# Designing a nanobody against ribosomal protein bS6

The target is small ribosomal subunit protein bS6 from Verrucomicrobiales.

Target sequence: MNRKYEGLIVLNAQGTETSIDDLVSNVSKELEEEGAKLDEIKQLGRKKFAYNARKLDGGHYVNYVFEADGDVIGKIKDRLSLNNSVHLQHFQRLS

Starting nanobody, numbered sequentially rather than by an antibody scheme: QVQLVESGGGLVQPGRSLRLSCAASGYTDDLIGMAWYRQAPGKQRELVASIYIDGSTNYADSVKGRFTISRDNGKNTVYLQMNSLKPEDTAVYYCNVVLHDYWGQGTQVTVSS

Predicted starting complex, target first:
Amino acid sequence: MNRKYEGLIVLNAQGTETSIDDLVSNVSKELEEEGAKLDEIKQLGRKKFAYNARKLDGGHYVNYVFEADGDVIGKIKDRLSLNNSVHLQHFQRLS
Amino acid sequence: QVQLVESGGGLVQPGRSLRLSCAASGYTDDLIGMAWYRQAPGKQRELVASIYIDGSTNYADSVKGRFTISRDNGKNTVYLQMNSLKPEDTAVYYCNVVLHDYWGQGTQVTVSS
């Protein structure tokens, strides 16, 4: 039941003094606290959105590769939905 | 509007190789990444490999070490080199722009004696 996943997370530091690197680290901690084992973190950089909905002009894209029980993915999604710096989250199973 | 054209599929014997191509056109913004998915009859579509703008890649465990995703420098064309093909790799293969819901008709790969 332990599976490998990639998670594409879009971050925005707008309205906070927290740096992007700290936001990336904070998401890492949230994943680990829910029971994920991180394998790799890849910062893909800033990208403008194709449209500027909801006052956003872009975000910082991060790809997390991790191992977790499938039951944990729902808990991760719920936790990250409460993180004001996480604007999009997209998970795909690798194993 | 975005168009994706997959090519390179075919019928091959187990142990052989194929190279799939995907050309993306009609996009209006930078692409963060592209991916290959596959769908076998009666199964859900599954991620095979992804490649992002920094050159990083991820692979499904079932293909790791046998398949390689790559892209042309500065182009929105991605490839999937499929070595050591197994009957279990039989599927329709689709490419996709990450975070977008654009899908082509796919290219059939059949691995059989």
């Amino acid at each position: 039941m332990n599976r490998k996943y990639e998670g594409l997370i879009v971050l925005n530091a707008q309205g906070t003094e927290t740096s992007i690197d700290d936001l990336v680290s904070n998401v890492s901690k949230e994943l680990e606290e829910e029971g994920a084992k991180l394998d790799e973190i890849k910062q893909l950089g800033r990208k403008k959105f194709a449209y500027n909905a909801r006052k956003l002009d872009g975000g910082h894209y991060v790809n997390y590769v991790f191992e977790a029980d499938g039951d944990v993915i729902g808990k991760i999604k719920d936790r990250l939905s409460l993180n004001n710096s996480v604007h999009l989250q997209h998970f795909q199973r690798l194993s | 509007q975005v168009q994706l054209v997959e090519s390179g599929g075919g019928l091959v014997q187990p142990g052989r190789s194929l190279r799939l191509s995907c050309a993306a056109s009609g996009y209006t913004d930078d692409l963060i990444g592209m991916a290959w998915y596959r769908q076998a009859p009666g199964k859900q579509r599954e991620l095979v490999a992804s490649i992002y703008i920094d050159g990083s890649t991820n692979y499904a465990d079932s293909v790791k070490g046998r398949f390689t995703i790559s892209r042309d420098n500065g182009k929105n064309t991605v490839y999937l080199q499929m070595n050591s093909l197994k009957p279990e790799d039989t599927a329709v293969y689709y490419c996709n722009v990450v975070l977008h819901d654009y899908w082509g008709q796919g290219t059939q790969v059949t691995v059989s004696s």

Every structure and binding outcome below is a computed prediction, not a measurement.

## Candidate 1: I32F and S50N

In the starting binder, I32 of CDR1 rests against target L44, K47 and Y61, while S50 of CDR2 hydrogen-bonds to target E6. If I32F and S50N are made, the binder is predicted to bind far worse.

It can no longer be placed reliably on the target. Both replacements are larger, so crowding is plausible, but neither can be singled out. The starting design remains the current lead.

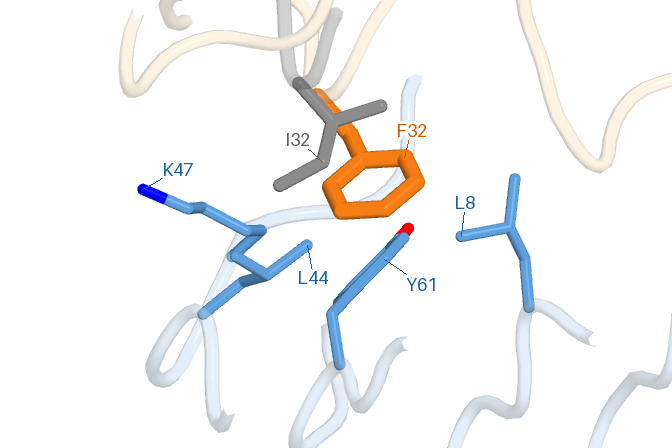
I32F beside target L8, L44, K47 and Y61, with the old side chain gray, the new one orange and target residues blue. Dashes in these pictures mark polar contacts in a single prediction; the description keeps to bonds found in a majority of the models.

## Candidate 2: Y59D

Binder Y59, in CDR2, only grazes target L94. For Y59D, predicted binding improves relative to the current lead.

The aspartate is just as peripheral, so the contacts do not explain the gain. Y59D is carried forward.

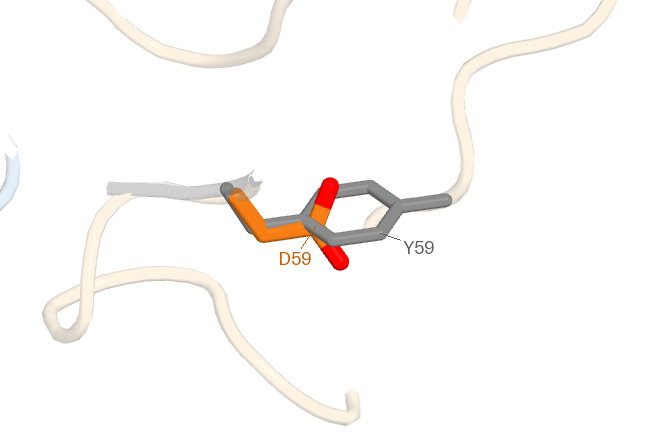
Y59D, with no target residue near enough to be drawn.

## Candidate 3: D30Q and N58W

Binder D30, in CDR1, brushes target K47. Binder N58, in CDR2, hydrogen-bonds to target E6, K42 and N63 and lies against E6 and L94. If the binder receives D30Q and N58W, it is expected to bind much less strongly.

No dependable binding arrangement emerges. A bulky tryptophan probably fits poorly into the polar network around the asparagine, although D30Q may contribute. Neither change is kept.

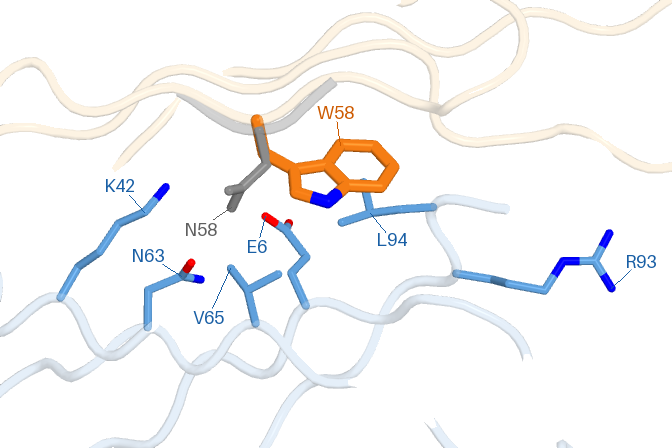
N58W laid onto the earlier design's pose, near target E6, K42, N63 and L94.

## Candidate 4: S56G

Binder S56, in CDR2, sits against target K42. With S56G in place, the binder is predicted to underperform the current lead.

It docks differently, leaving G56 in faint contact with target K48, F49 and Y61. Glycine removes the side chain and frees the backbone, which may make the original loop shape less favorable. Serine stays.

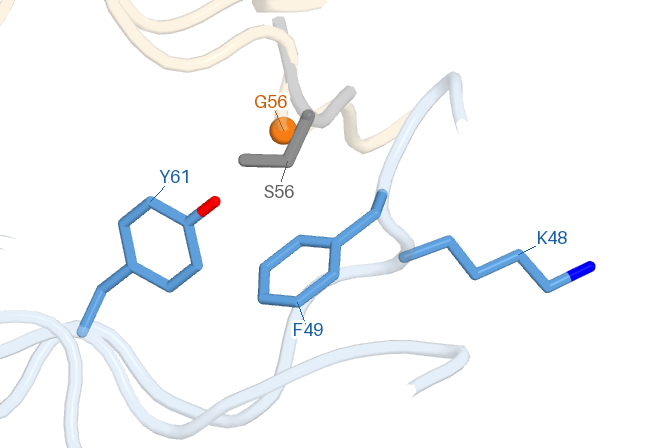
S56G near target K48, F49 and Y61, with the old binder laid onto the new pose.

## Candidate 5: I53F and D59Y

In the binder's CDR2, I53 just reaches target L44, and D59 skims target L94. If I53F and D59Y are made, the binder is predicted to bind better.

F53 settles against target L44, G45, K47 and Y61, while Y59 stays marginal. Binder I32, Y52 and S56 give up packing against target L44, N63 and K42, respectively.

This becomes the current lead. Because D59Y restores the original residue, I53F alone accounts for the advantage over the start. Its broad ring probably suits the nonpolar surface formed by the target's leucine, tyrosine and lysine carbon chain.

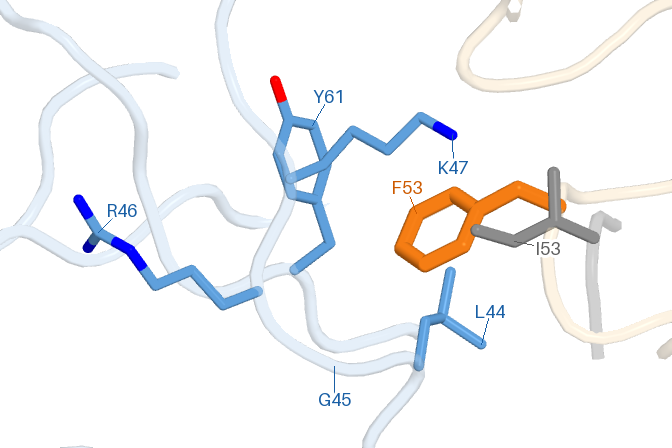
I53F among target L44, G45, R46, K47 and Y61.

## Candidate 6: F53T and L99I

Binder F53 covers target L44, G45, K47 and Y61, and L99 in CDR3 meets target L8 and H90. For F53T with L99I, predicted binding deteriorates sharply.

I99 keeps those partners and adds target L88, but T53 makes only glancing contact with target L44 and K47. A small polar threonine probably cannot replace the ring's surface, though the effects are not separated. Both changes are dropped.

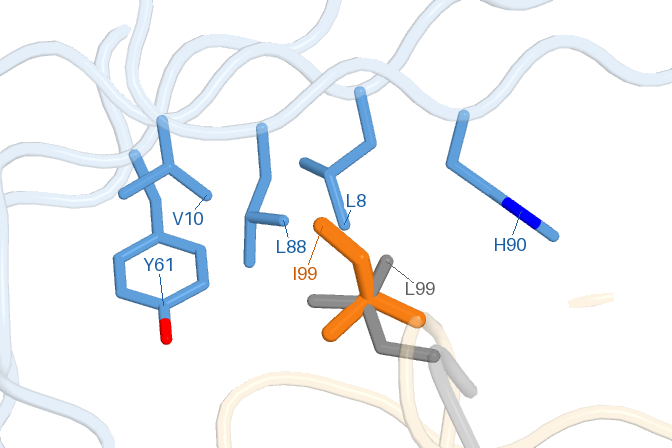
L99I beside target L8, L88 and H90.

## Candidate 7: V98H

Binder V98, in CDR3, lies at the edge of contact with target L8. If the binder receives V98H, it is expected to bind less strongly.

The histidine finds no consistent partner on the target. So little contact is lost that the cause may be indirect, perhaps poorer support for CDR3 from a larger, more polar residue. Valine is retained.

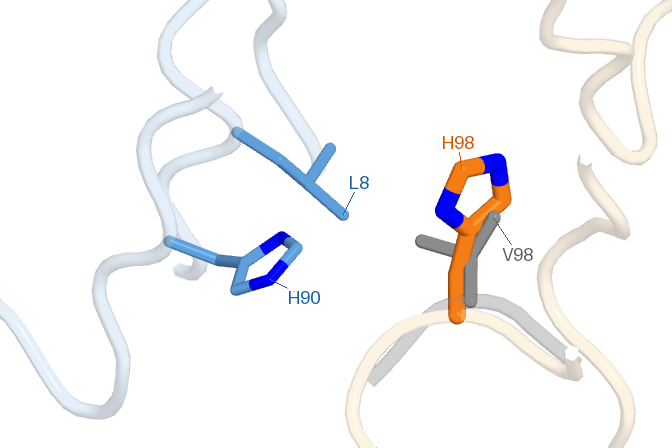
V98H near target L8 and H90.

## Candidate 8: F53Y and S56N

Binder F53 lies across target L44, G45, K47 and Y61, while S56 now only brushes target K42 and L44. With F53Y and S56N in place, the binder is predicted to fall far short of the current lead.

Y53 hydrogen-bonds to the backbone of target L44 and reaches F49, but leaves G45 and Y61. Binder N56 hydrogen-bonds to target K42, and binder D54 loses its packing against L44. The new bonds apparently fail to repay the lost fit. Neither change survives.

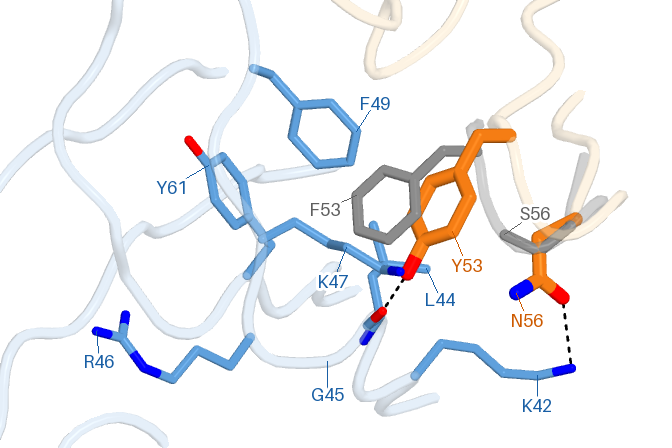
F53Y and S56N with target K42, L44, K47, F49 and Y61.

## Candidate 9: Y52F and F53L

Binder Y52, in CDR2, hydrogen-bonds to target E6 and nestles against E6, L8 and L44. Its neighbor F53 occupies the patch around target Y61. If Y52F and F53L are made, the binder is predicted to bind much worse.

Its placement becomes uncertain. Y52F removes the hydroxyl available to target E6, and F53L removes an aromatic face, so either loss could be responsible. The current lead stands.

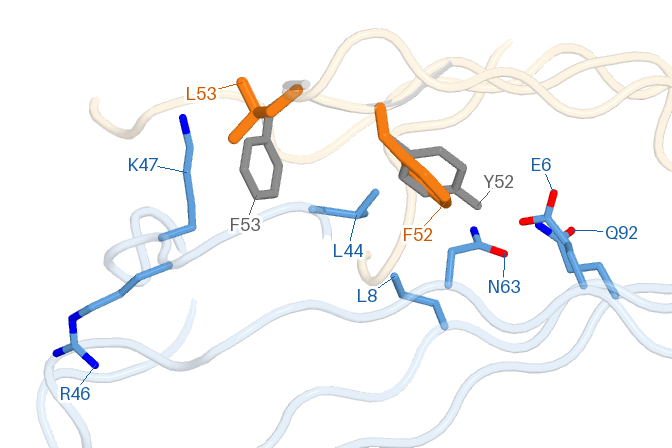
Y52F and F53L laid onto the earlier design's pose, near target E6, L8, L44 and K47.

## Candidate 10: D54N

Binder D54, in CDR2, leans on target L44. For D54N, predicted binding is essentially unchanged.

The similarly sized asparagine makes the same contact, suggesting that negative charge is unnecessary here. The current lead keeps D54.

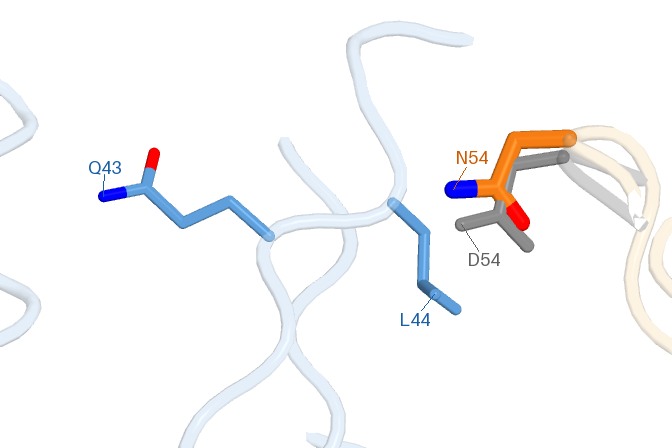
D54N beside target Q43 and L44.

## Candidate 11: Y27M and F53Y

Binder Y27, in CDR1, has no regular target partner, whereas F53 contacts target L44, G45, K47 and Y61. If the binder receives Y27M and F53Y, it is expected to bind far less strongly.

M27 stays out of the interface. Y53 again bonds to the backbone of target L44 while losing G45 and Y61, and binder D54 again loses its packing. The repetition suggests that accommodating the hydroxyl displaces the ring, although F53Y has a companion change both times. The pair is discarded.

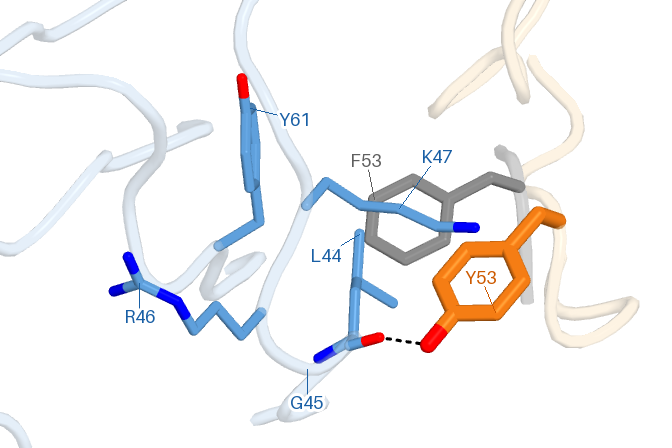
F53Y among target L44, G45, K47 and Y61.

## Candidate 12: D30E and F53L

Binder D30 lightly contacts target K47 and A50, and F53 spans target L44, G45, K47 and Y61. With D30E and F53L in place, the binder is predicted to trail the current lead by a wide margin.

E30 remains peripheral, and L53 retains only target K47. Leucine is hydrophobic too, so the likely problem is size and shape, though D30E cannot be excluded. Neither is adopted.

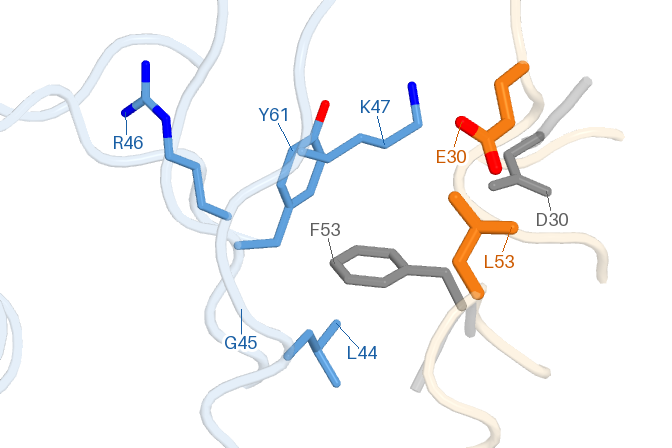
F53L and D30E with target L44, G45, K47 and Y61.

## Candidate 13: F53E and N58Q

Binder F53 covers the patch around target L44 and Y61, while N58 hydrogen-bonds to target E6 and K42. If F53E and N58Q are made, the binder is predicted to bind far worse.

E53 forms a salt bridge with target K47 but abandons the rest of the patch. Q58 touches target E6 without the former hydrogen bonds, and binder T57 loses its backbone bond to target K42. An ion pair seems poor compensation for disturbing both regions. The current lead is unchanged.

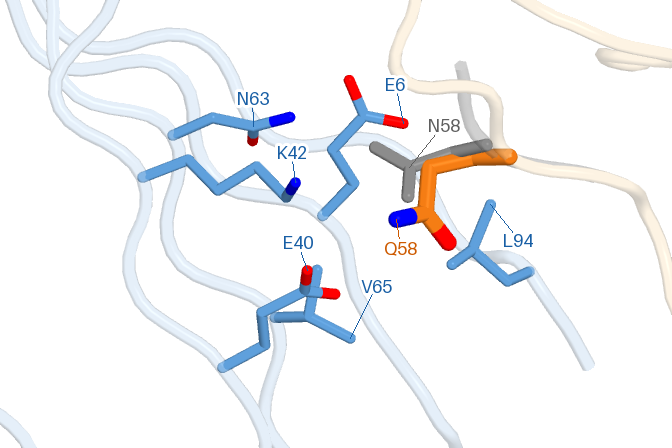
N58Q near target E6, K42, N63 and L94.

## Candidate 14: I32D

Binder I32 rests against target K47 and Y61. For I32D, predicted binding holds about level with the current lead.

D32 makes a salt bridge to target K47 and a hydrogen bond to Y61, while binder F53 loses contact with target G45. The cost of stripping water from a carboxylate may cancel the polar gains. I32 stays.

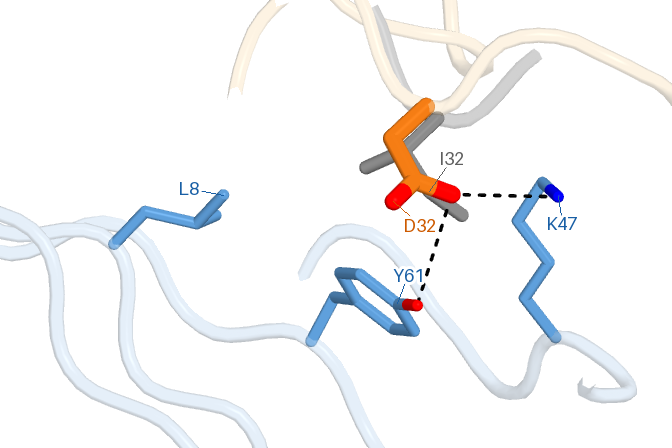
I32D beside target L8, K47 and Y61.

## Candidate 15: S56Y and Y59K

Binder S56 skims target K42 and L44, and Y59 grazes target L94. If the binder receives S56Y and Y59K, it is expected to bind about as strongly.

Y56 hydrogen-bonds to target E40 and spreads over K42, L44 and N63, while binder K59 remains marginal. However, binder T57 and N58 lose their bonds to target K42, so gains and losses may balance. The pair is not carried forward.

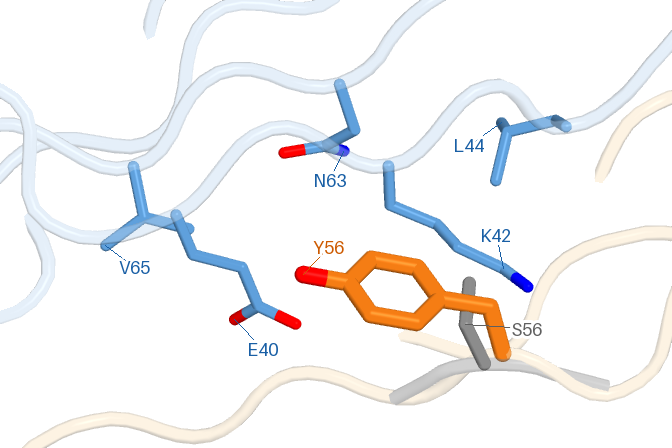
S56Y among target E40, K42, L44 and N63.

## Candidate 16: D54Y and N58Y

Binder D54 contacts target L44, and N58 bonds to target E6 and K42. With D54Y and N58Y in place, the binder is predicted to underperform the current lead severely.

The binder shifts. Y54 still meets target L44, but Y58 now lies against target Q92 and R93, and binder framework residues Y37 and L47 lose their packing against Q92. A ring may be too large for the site beside target E6, though D54Y could also drive the movement. Both changes are rejected.

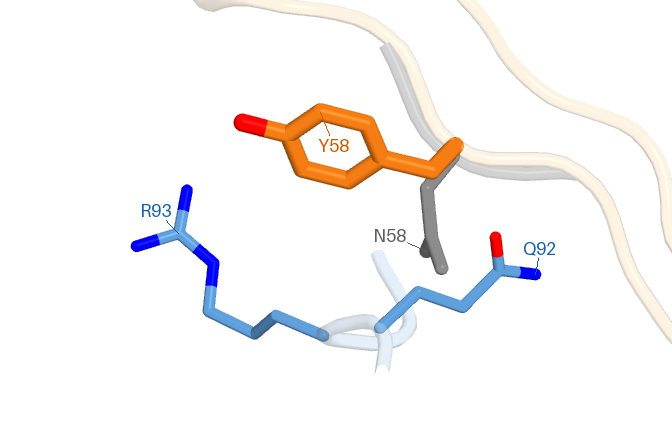
N58Y near target Q92 and R93, with the old binder laid onto the new pose.

## Candidate 17: T28L and D54N

Binder T28, in CDR1, makes no lasting target contact, and D54 adjoins target L44. If T28L and D54N are made, the binder is predicted to bind about equally well.

L28 remains unengaged, while N54 adds a hydrogen bond to the backbone of target L44. Since D54N alone is also neutral, T28L appears to matter little. Neither is kept.

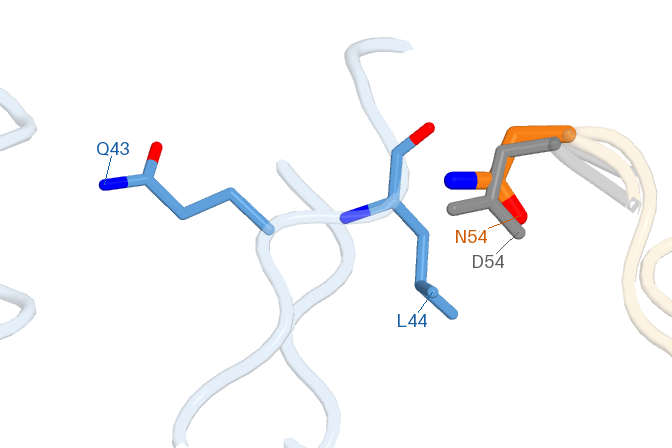
D54N next to target Q43 and L44.

## Candidate 18: Y27L and N58T

Binder Y27 has no stable contact with the target, while N58 hydrogen-bonds to target E6 and K42. For Y27L with N58T, predicted binding improves, and both changes enter the current lead.

T58 keeps the bond to target E6, gives up that to K42 and fits against L94. L27 stays unengaged. Binder D30 gains packing against target A50, binder Y52 trades target L8 for N63, and binder S50 loses its bond to E6. Threonine's hydroxyl and methyl may suit this partly polar, partly nonpolar site, but an indirect contribution from Y27L remains possible.

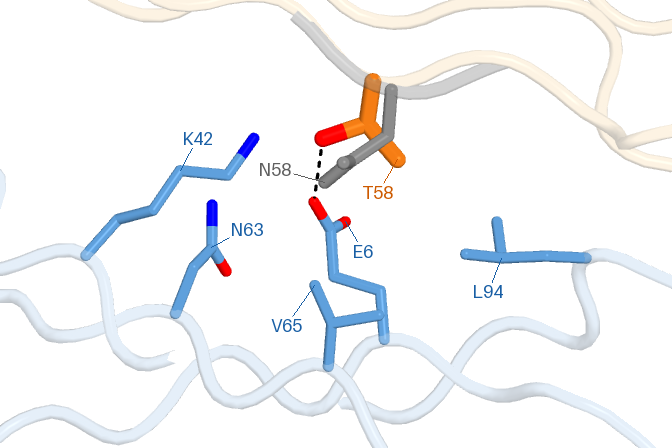
N58T among target E6, K42, N63 and L94.

## The resulting design

The best design overall carries Y27L, I53F and N58T. It is predicted to bind far better than the start, and its interface is modeled with confidence.

Final sequence: QVQLVESGGGLVQPGRSLRLSCAASGLTDDLIGMAWYRQAPGKQRELVASIYFDGSTTYADSVKGRFTISRDNGKNTVYLQMNSLKPEDTAVYYCNVVLHDYWGQGTQVTVSS

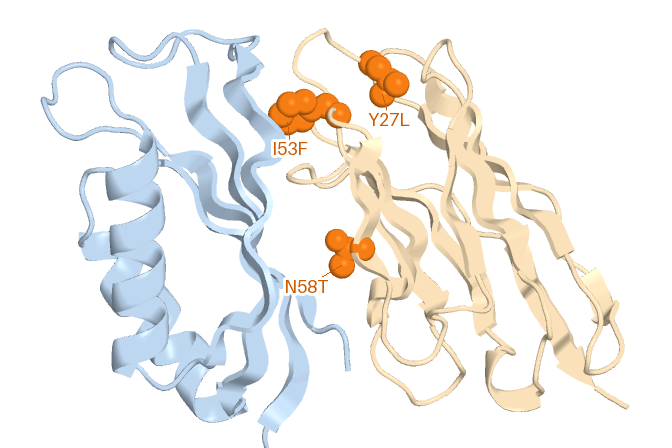
The whole final complex, with the target pale blue, the binder pale orange and the side chains that differ from the start as orange spheres.

## What this target wants from a binder

The predictions most clearly favor phenylalanine at binder position 53, covering target L44, G45, K47 and Y61. Isoleucine does less well, and every candidate with threonine, leucine, tyrosine or glutamate there fares far worse, although each includes another change.

Around target E6, they favor keeping binder Y52 and a compact hydrogen-bonding residue at 58, either threonine or asparagine. Tryptophan, tyrosine and glutamine at 58 appear only in pairs with much weaker predicted binding.

The rest of the modeled interface includes binder L99 against target L8 and H90, binder Y37 and L47 against target Q92, and the backbone of binder T57 bonded to target K42. Binder D61 adds a salt bridge to target K4 and a backbone bond to L94. None of these residues is tested individually.

The predictions tolerate aspartate at binder position 32, asparagine at 54, and tyrosine at 56 alongside lysine at 59, without rewarding them. They disfavor glycine at 56, histidine at 98, and new polar bonds that come at the cost of the aromatic fit at 53.